Nanobody design against a Brevundimonas TonB C-terminal domain-containing protein

The target is a TonB C-terminal domain-containing protein from Brevundimonas, possibly shown as just one domain, and the binder is a nanobody (VHH).

Target sequence: MAALGAQVTPNWNLNCDMPGMDDLVIRVTVRLSADGQIIGTPRLQDTRNDPTWRAASEAMLRALRATSPFTVPDGFQAQEVPFRFETKRQCGNR

Starting nanobody: DVQLVESGGGLVQPGGSLRLSCAASGDTSGIGGMGWYRQAPGKQRELVATINIIGRTNYADSVKGRFTISRDNAKNTVYLQMNSLRPEDTAVYYCNATSWDSRDKVKTYWGQGTLVTVSS

The predicted pose of the binder on its target:
Amino acid sequence: MAALGAQVTPNWNLNCDMPGMDDLVIRVTVRLSADGQIIGTPRLQDTRNDPTWRAASEAMLRALRATSPFTVPDGFQAQEVPFRFETKRQCGNR
Amino acid sequence: DVQLVESGGGLVQPGGSLRLSCAASGDTSGIGGMGWYRQAPGKQRELVATINIIGRTNYADSVKGRFTISRDNAKNTVYLQMNSLRPEDTAVYYCNATSWDSRDKVKTYWGQGTLVTVSS
Repeated sequence: MAALGAQVTPNWNLNCDMPGMDDLVIRVTVRLSADGQIIGTPRLQDTRNDPTWRAASEAMLRALRATSPFTVPDGFQAQEVPFRFETKRQCGNR
Repeated sequence: DVQLVESGGGLVQPGGSLRLSCAASGDTSGIGGMGWYRQAPGKQRELVATINIIGRTNYADSVKGRFTISRDNAKNTVYLQMNSLRPEDTAVYYCNATSWDSRDKVKTYWGQGTLVTVSS
């Protein structure tokens, strides 16, 4: 699970200067096929209307598109994968 | 909708090479990952290779070092260079792509397949 998330964060592009961007946690559930392809619609746990949340969550959806198909271990079975991404970590790597 | 059309299959002797192509047409603006699968008679369809929009590739162990996947994002086309072909590579090869709509709904598309026969 951690290795799958590490494939996503290089593609997660944030404007870290937006107010509160360093203090968000994006939780998204993604169904992956046995071959690591995203099936259906990724589901954000929370939906908020503030601009910083929308920017971070929309950037996460773009990151998922750019990442799919994931590299998965041998014998991976189709499953839902809950991801947790912290903007603090992403903005701290600048 | 997206349409996928494969080409490049045929009959080849063991040790030979073939290059498969798959062109996507239609509403191609949301295309994400692309790949190749194959199905031999009496067997389940299996993954051969995938490539995402940033160029990261994955290969089945059985083809590593012999097959190379690549893509041209401007043409929405994916290629499979198959070298050192073996009789066990005989199969119908299918192109696959995912497409993301404006609401991030993901749909999977398949081509009709191209036959590759490796036989002396």

The site combines helical target residues (Q7, N11, and a face running from E58 to T67) with loops spanning D35 to P42 and S68 to D74. Numbering is sequential along each chain, with no antibody scheme applied. All structures here are computed, and every effect comes from rating a predicted interface rather than from measurement. Each step makes one or more swaps in the incumbent, the best design so far, and is compared with it.

Step 1. Our model suggests that N to T at position 58, in CDR2, hinders recognition of the target. The binder's N58 both packs on the target's T71 and hydrogen-bonds to it. Threonine keeps the packing but loses the bond, probably because its hydroxyl has less reach than the asparagine amide. The incumbent stays.

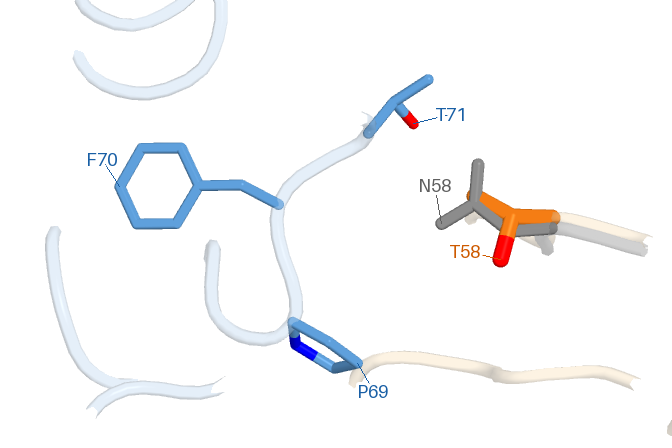
N to T at position 58 beside target P69, F70 and T71, with the old side chain gray, the new one orange and target residues blue. The close-ups each come from a single predicted structure, whose polar contacts are dashed; the text follows the consensus of the predictions, so the two can differ.

Step 2. With G to W at position 33 in CDR1, plus N to S at 52, I to R at 53 and I to T at 54 in CDR2, predicted binding is far looser. The variant cannot be placed reliably on the target. In the incumbent, G33 grazes target S68 and P69, N52 hydrogen-bonds to the backbone of A66 and T67, I53 rests on A66, and I54 lies near N11 and A66. Crowding or lost bonding could be responsible, but the swaps cannot be separated, and none is kept.

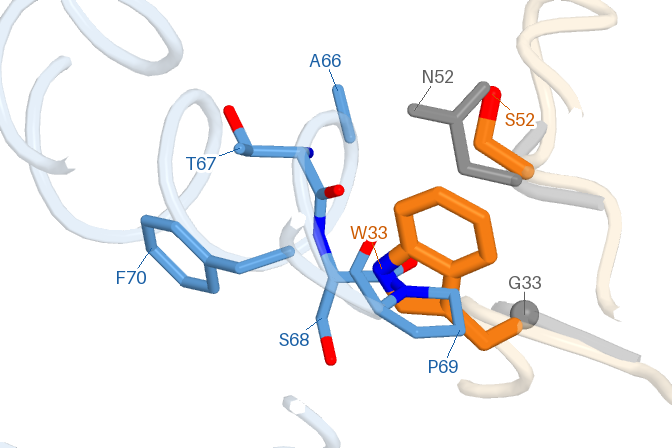
G to W at 33 and N to S at 52, laid onto the earlier pose beside target A66 to F70.

Step 3. For S to W at position 29, G to Y at 33, I to E at 53 and W to Y at 100, the computed direction of binding is sharply downward. No trustworthy complex emerges. The incumbent's S29 makes a backbone hydrogen bond with target R65, while W100 in CDR3 lies across I38, P42, L64 and R65. Tyrosine may cover that largely nonpolar patch less well, but the added bulk in CDR1 or the new charge beside target A66 could matter as much. The set is dropped.

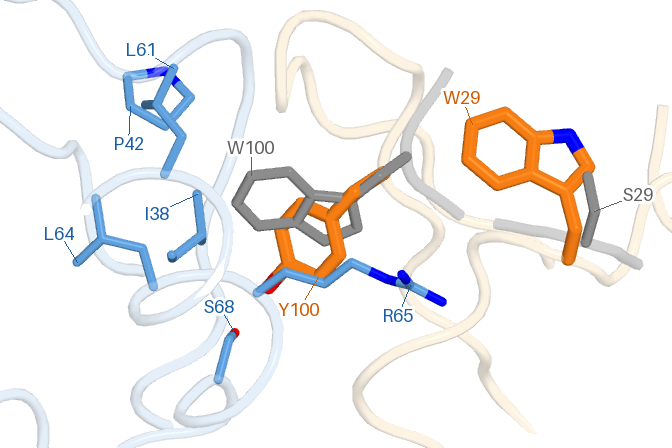
W to Y at 100 and S to W at 29, laid onto the earlier pose near target I38, P42, L61, L64, R65 and S68.

Step 4. The model suggests that I to V at position 54 enhances recognition. Both side chains only brush the target's N11 and A66, so the contacts do not explain the gain. Valine is one carbon smaller and may simply fit this edge of the site more easily. The variant becomes the incumbent.

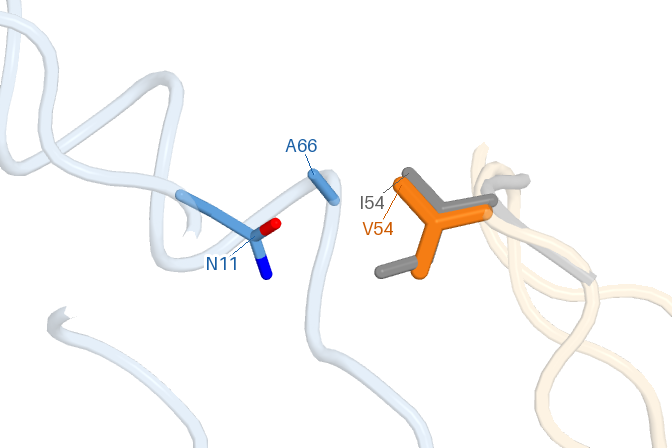
I to V at position 54 next to target N11 and A66.

Step 5. As for G to E at position 30, I to T at 51, N to A at 52 and I to Q at 53, the variant is predicted to bind far more loosely. E30 gains a salt bridge with target R65, and position 51 stays marginal to P69. However, A52 has no amide to bond with the backbone of A66 and T67, and Q53 gives up isoleucine's packing on R65 and A66. The binder's R56 also loses its hydrogen bond to Q7. These losses together seem to outweigh the new charge pair, and the incumbent stands.

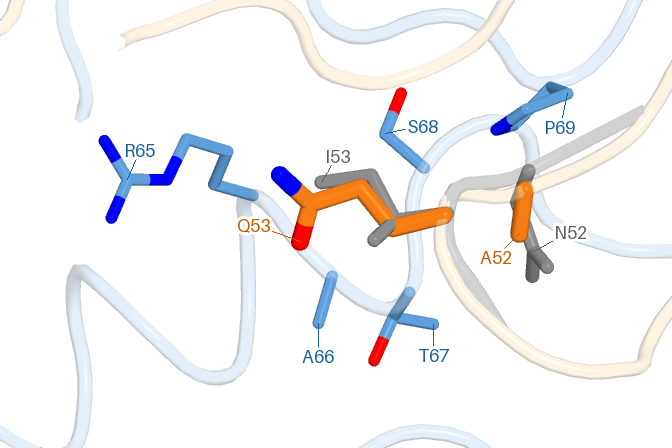
N to A at 52 and I to Q at 53 alongside target R65 to P69.

Step 6. Taken together, I to L at position 31, V to N at 54, K to Y at 107 and T to D at 108 send modelled binding steeply down. The binding arrangement becomes uncertain. Beforehand, I31 bonds to target R65 through its backbone, V54 makes only glancing contact, and K107 and T108 in CDR3 have no lasting partner on the target. Those contacts say little about the cause. Nothing carries forward.

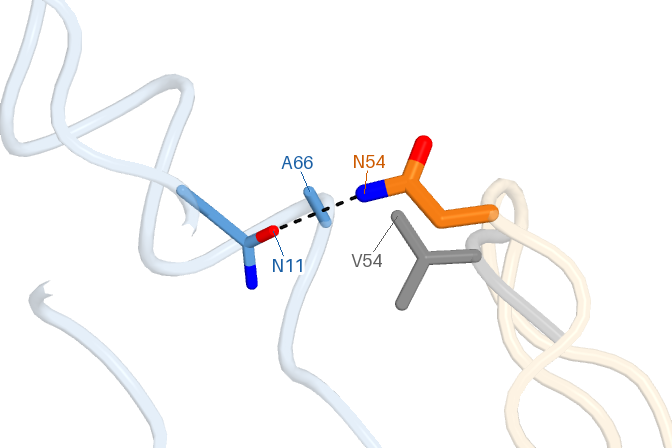
V to N at position 54 near target N11 and A66.

Step 7. Our model suggests that R to Q at position 56, in CDR2, greatly hinders recognition. Arginine hydrogen-bonds to the target's Q7, whereas glutamine misses that bond and merely skims N11. Arginine's length or its charge probably matters here, though this swap cannot tell them apart. R56 is retained.

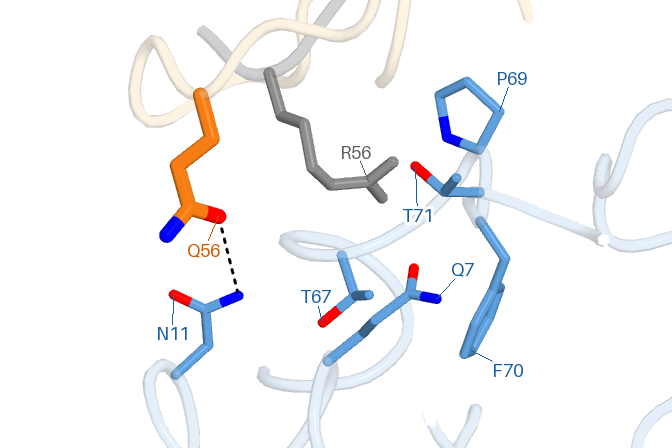
R to Q at position 56 among target Q7, N11, T67 and P69 to T71.

Step 8. With G to A at position 30, I to L at 31, R to L at 56 and T to P at 98, the nanobody is expected to bind much more loosely. The model finds no convincing placement. Leucine cannot supply R56's hydrogen bond to target Q7, which fits step 7. Yet G30 (near target R65) and T98 (near Q37) both give way to less flexible residues that could reshape their loops, so the cause remains open. The incumbent is unchanged.

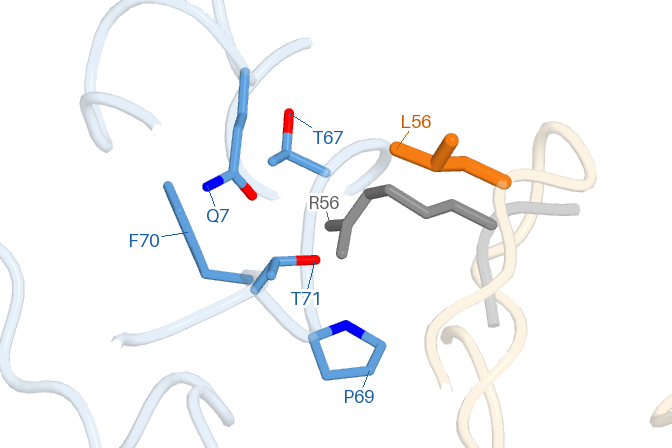
R to L at position 56 with target Q7, T67 and P69 to T71.

Step 9. For V to N at position 106, in CDR3, predicted binding moves downward. Valine packs on target I38 and G40 and shares a backbone-to-backbone hydrogen bond with G40. Asparagine keeps that bond and the I38 packing, and adds a bond to the I38 backbone, while the binder's K105 now leans on G40. Elsewhere, I53 loses its packing on target R65, W100 on L64, and D104 on L61. The polar residue may shift the binder off the helix, a poor trade for an extra bond. V106 stays.

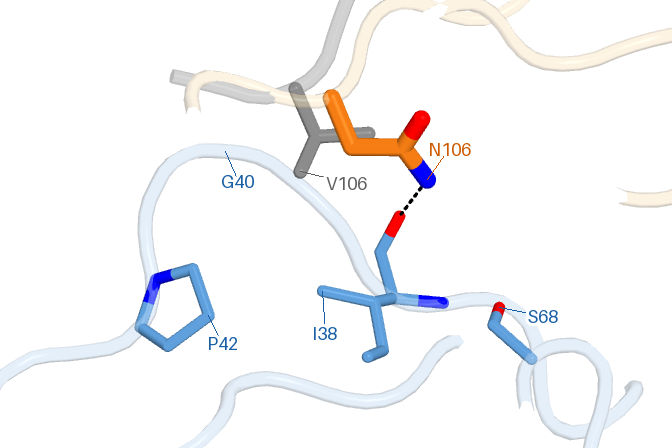
V to N at position 106 beside target I38, G40, P42 and S68.

Step 10. The model suggests that N to T at position 96, at the base of CDR3, leaves recognition about the same. N96 hydrogen-bonds to the target's Q37, while threonine makes no consistent contact. Framework residue Y37 of the binder loses its bond to Q37 too. These bonds apparently add little, perhaps because water can satisfy the glutamine just as well. The swap is not adopted.

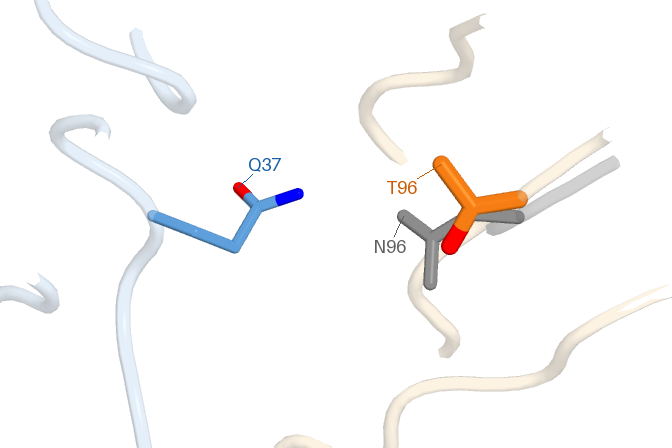
N to T at position 96 facing target Q37.

Step 11. With I to Q at position 51, R to I at 56, N to L at 58 and D to M at 104, computed binding is far looser. No dependable complex is predicted. Nonpolar side chains replace those that bond to target Q7 and T71, at positions already sensitive in steps 1 and 7. That is a plausible cause, but the swaps at 51 (near target P69) and 104 (against L61) cannot be judged separately. All are discarded.

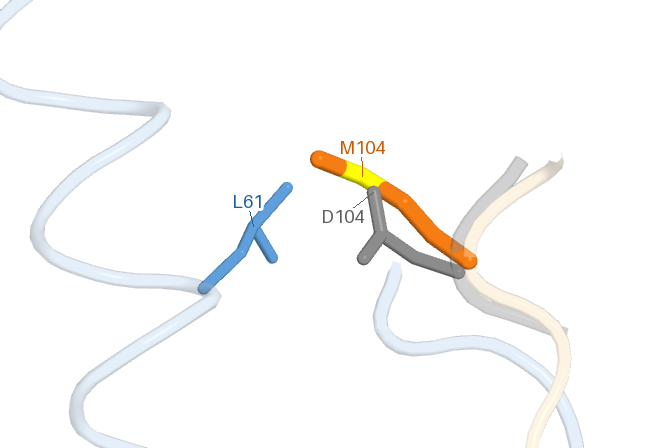
D to M at position 104 next to target L61.

Step 12. For G to F at position 33, predicted binding falls sharply. This swap alone leaves the model unable to settle on a complex. Glycine sits just off the target's S68 and P69, and there is probably no room for a ring. The same crowding could account for steps 2 and 3, which put tryptophan and tyrosine here. G33 stays.

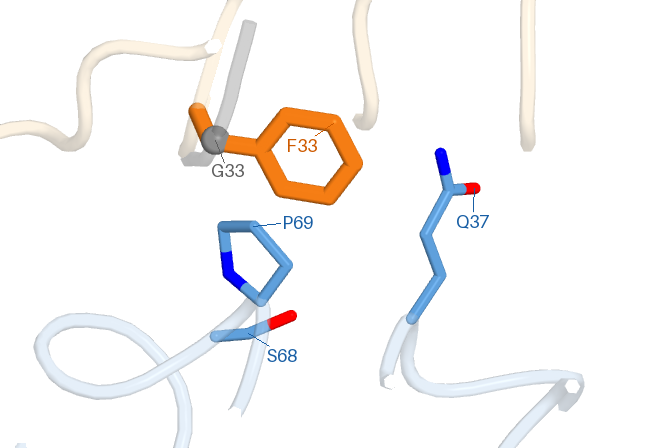
G to F at position 33 near target Q37, S68 and P69.

Step 13. Our model suggests that I to L at position 53 enhances recognition. Both residues pack on the target's R65 and A66, so the contacts give no clear reason. Leucine branches farther from the backbone and may sit more comfortably on the helix. The gain comes despite losing the bond from binder Y37 to target Q37, in line with step 10. This is the new incumbent.

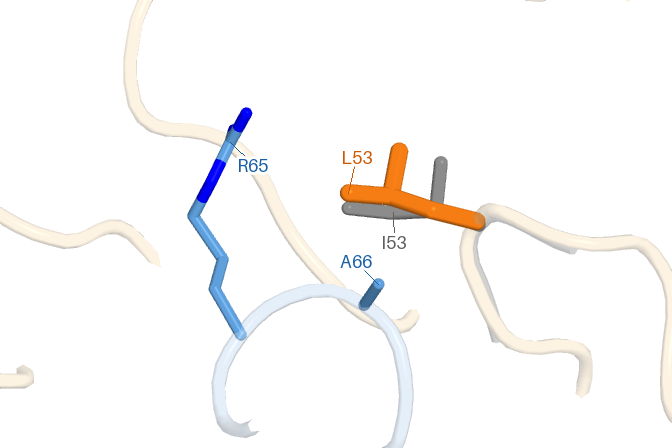
I to L at position 53 against target R65 and A66.

Step 14. With I to L at position 31, in CDR1, the variant is predicted to bind about as well as the incumbent. The hydrogen bond to target R65 uses the binder's backbone and survives the swap. A bond that R56 makes to target T71 in this incumbent disappears without evident cost. L31 is thus an unlikely sole cause of the drops in steps 6 and 8. It is not carried forward.

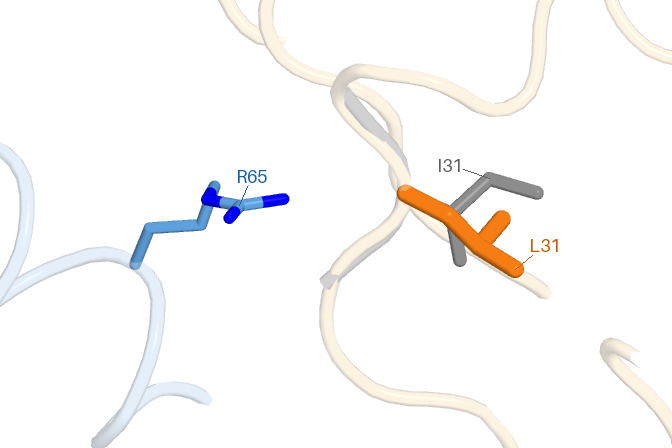
I to L at position 31 beside target R65.

Step 15. For T to S at position 50, R to S at 103, D to Y at 104 and T to S at 108, the predicted direction is upward. D104 packs only on target L61, while Y104 extends to R62, as suits a ring that can lie along leucine and arginine side chains. S50 eases off target P69, position 103 still just brushes T41, and the faint contact at 108 moves from I39 to Q37. Binder Y37 regains its bond to Q37, and R56 loses its bond to T71. Tyrosine is an appealing explanation, but it is not tested alone. The whole set enters the incumbent.

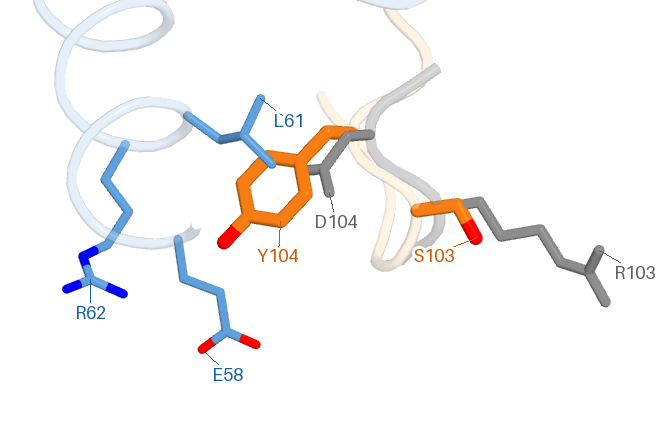
D to Y at 104 and R to S at 103, with target E58, L61 and R62.

Step 16. The model suggests that V to L at position 54 hinders recognition. In this incumbent, valine packs on the target's N11. Leucine packs on A66 instead, and the binder's N52 loses its own packing there. R56 gains packing and a hydrogen bond with Q7, which does not make up the difference. As in step 4, the smaller side chain seems to fit better, and V54 is kept.

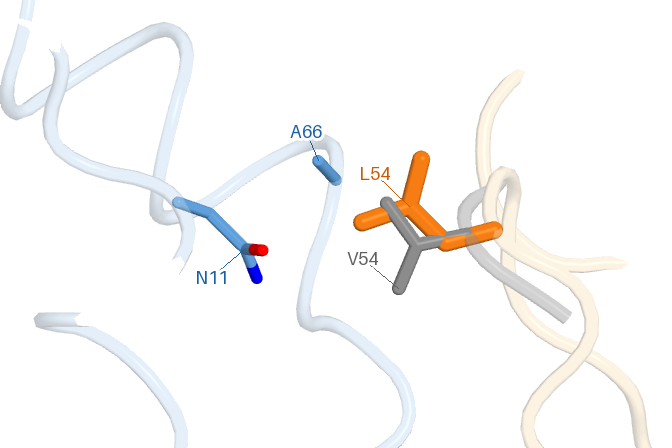
V to L at position 54 near target N11 and A66.

The best design overall comes from step 15 and carries S50, L53, V54, S103, Y104 and S108. It is predicted to bind far better than the starting nanobody, with a confidently modelled interface.

Final nanobody: DVQLVESGGGLVQPGGSLRLSCAASGDTSGIGGMGWYRQAPGKQRELVASINLVGRTNYADSVKGRFTISRDNAKNTVYLQMNSLRPEDTAVYYCNATSWDSSYKVKSYWGQGTLVTVSS

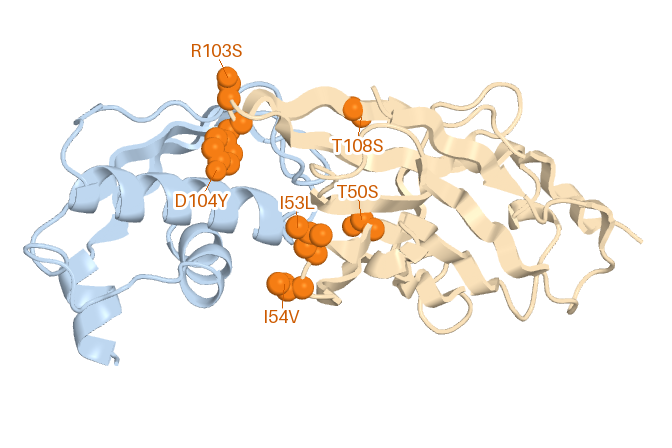
The whole final complex, with the target pale blue, the binder pale orange and side chains that differ from the start as orange spheres.

The predictions favor a binder that covers the target's helix and neighboring loop with nonpolar and aromatic side chains. In CDR3, W100 spans target I38, P42, L64 and R65, V106 sits on I38 and G40, and Y104 lies on L61 and R62, although only valine's value is tested alone. In CDR2, leucine is preferred at 53, against R65 and A66, and compact valine at 54, against N11.

Among polar residues, the predictions favor asparagine at 58 for target T71 and, less certainly, at 52 for the backbone of A66 and T67. They also favor arginine at 56, though its contacts vary and are not prominent in the final complex. Framework Y37 and L47 rest on target D35, while the bonds to Q37 look dispensable. The changes to avoid are a ring at 33, a larger side chain at 54, replacing R56, and trading packing for a polar contact at 106.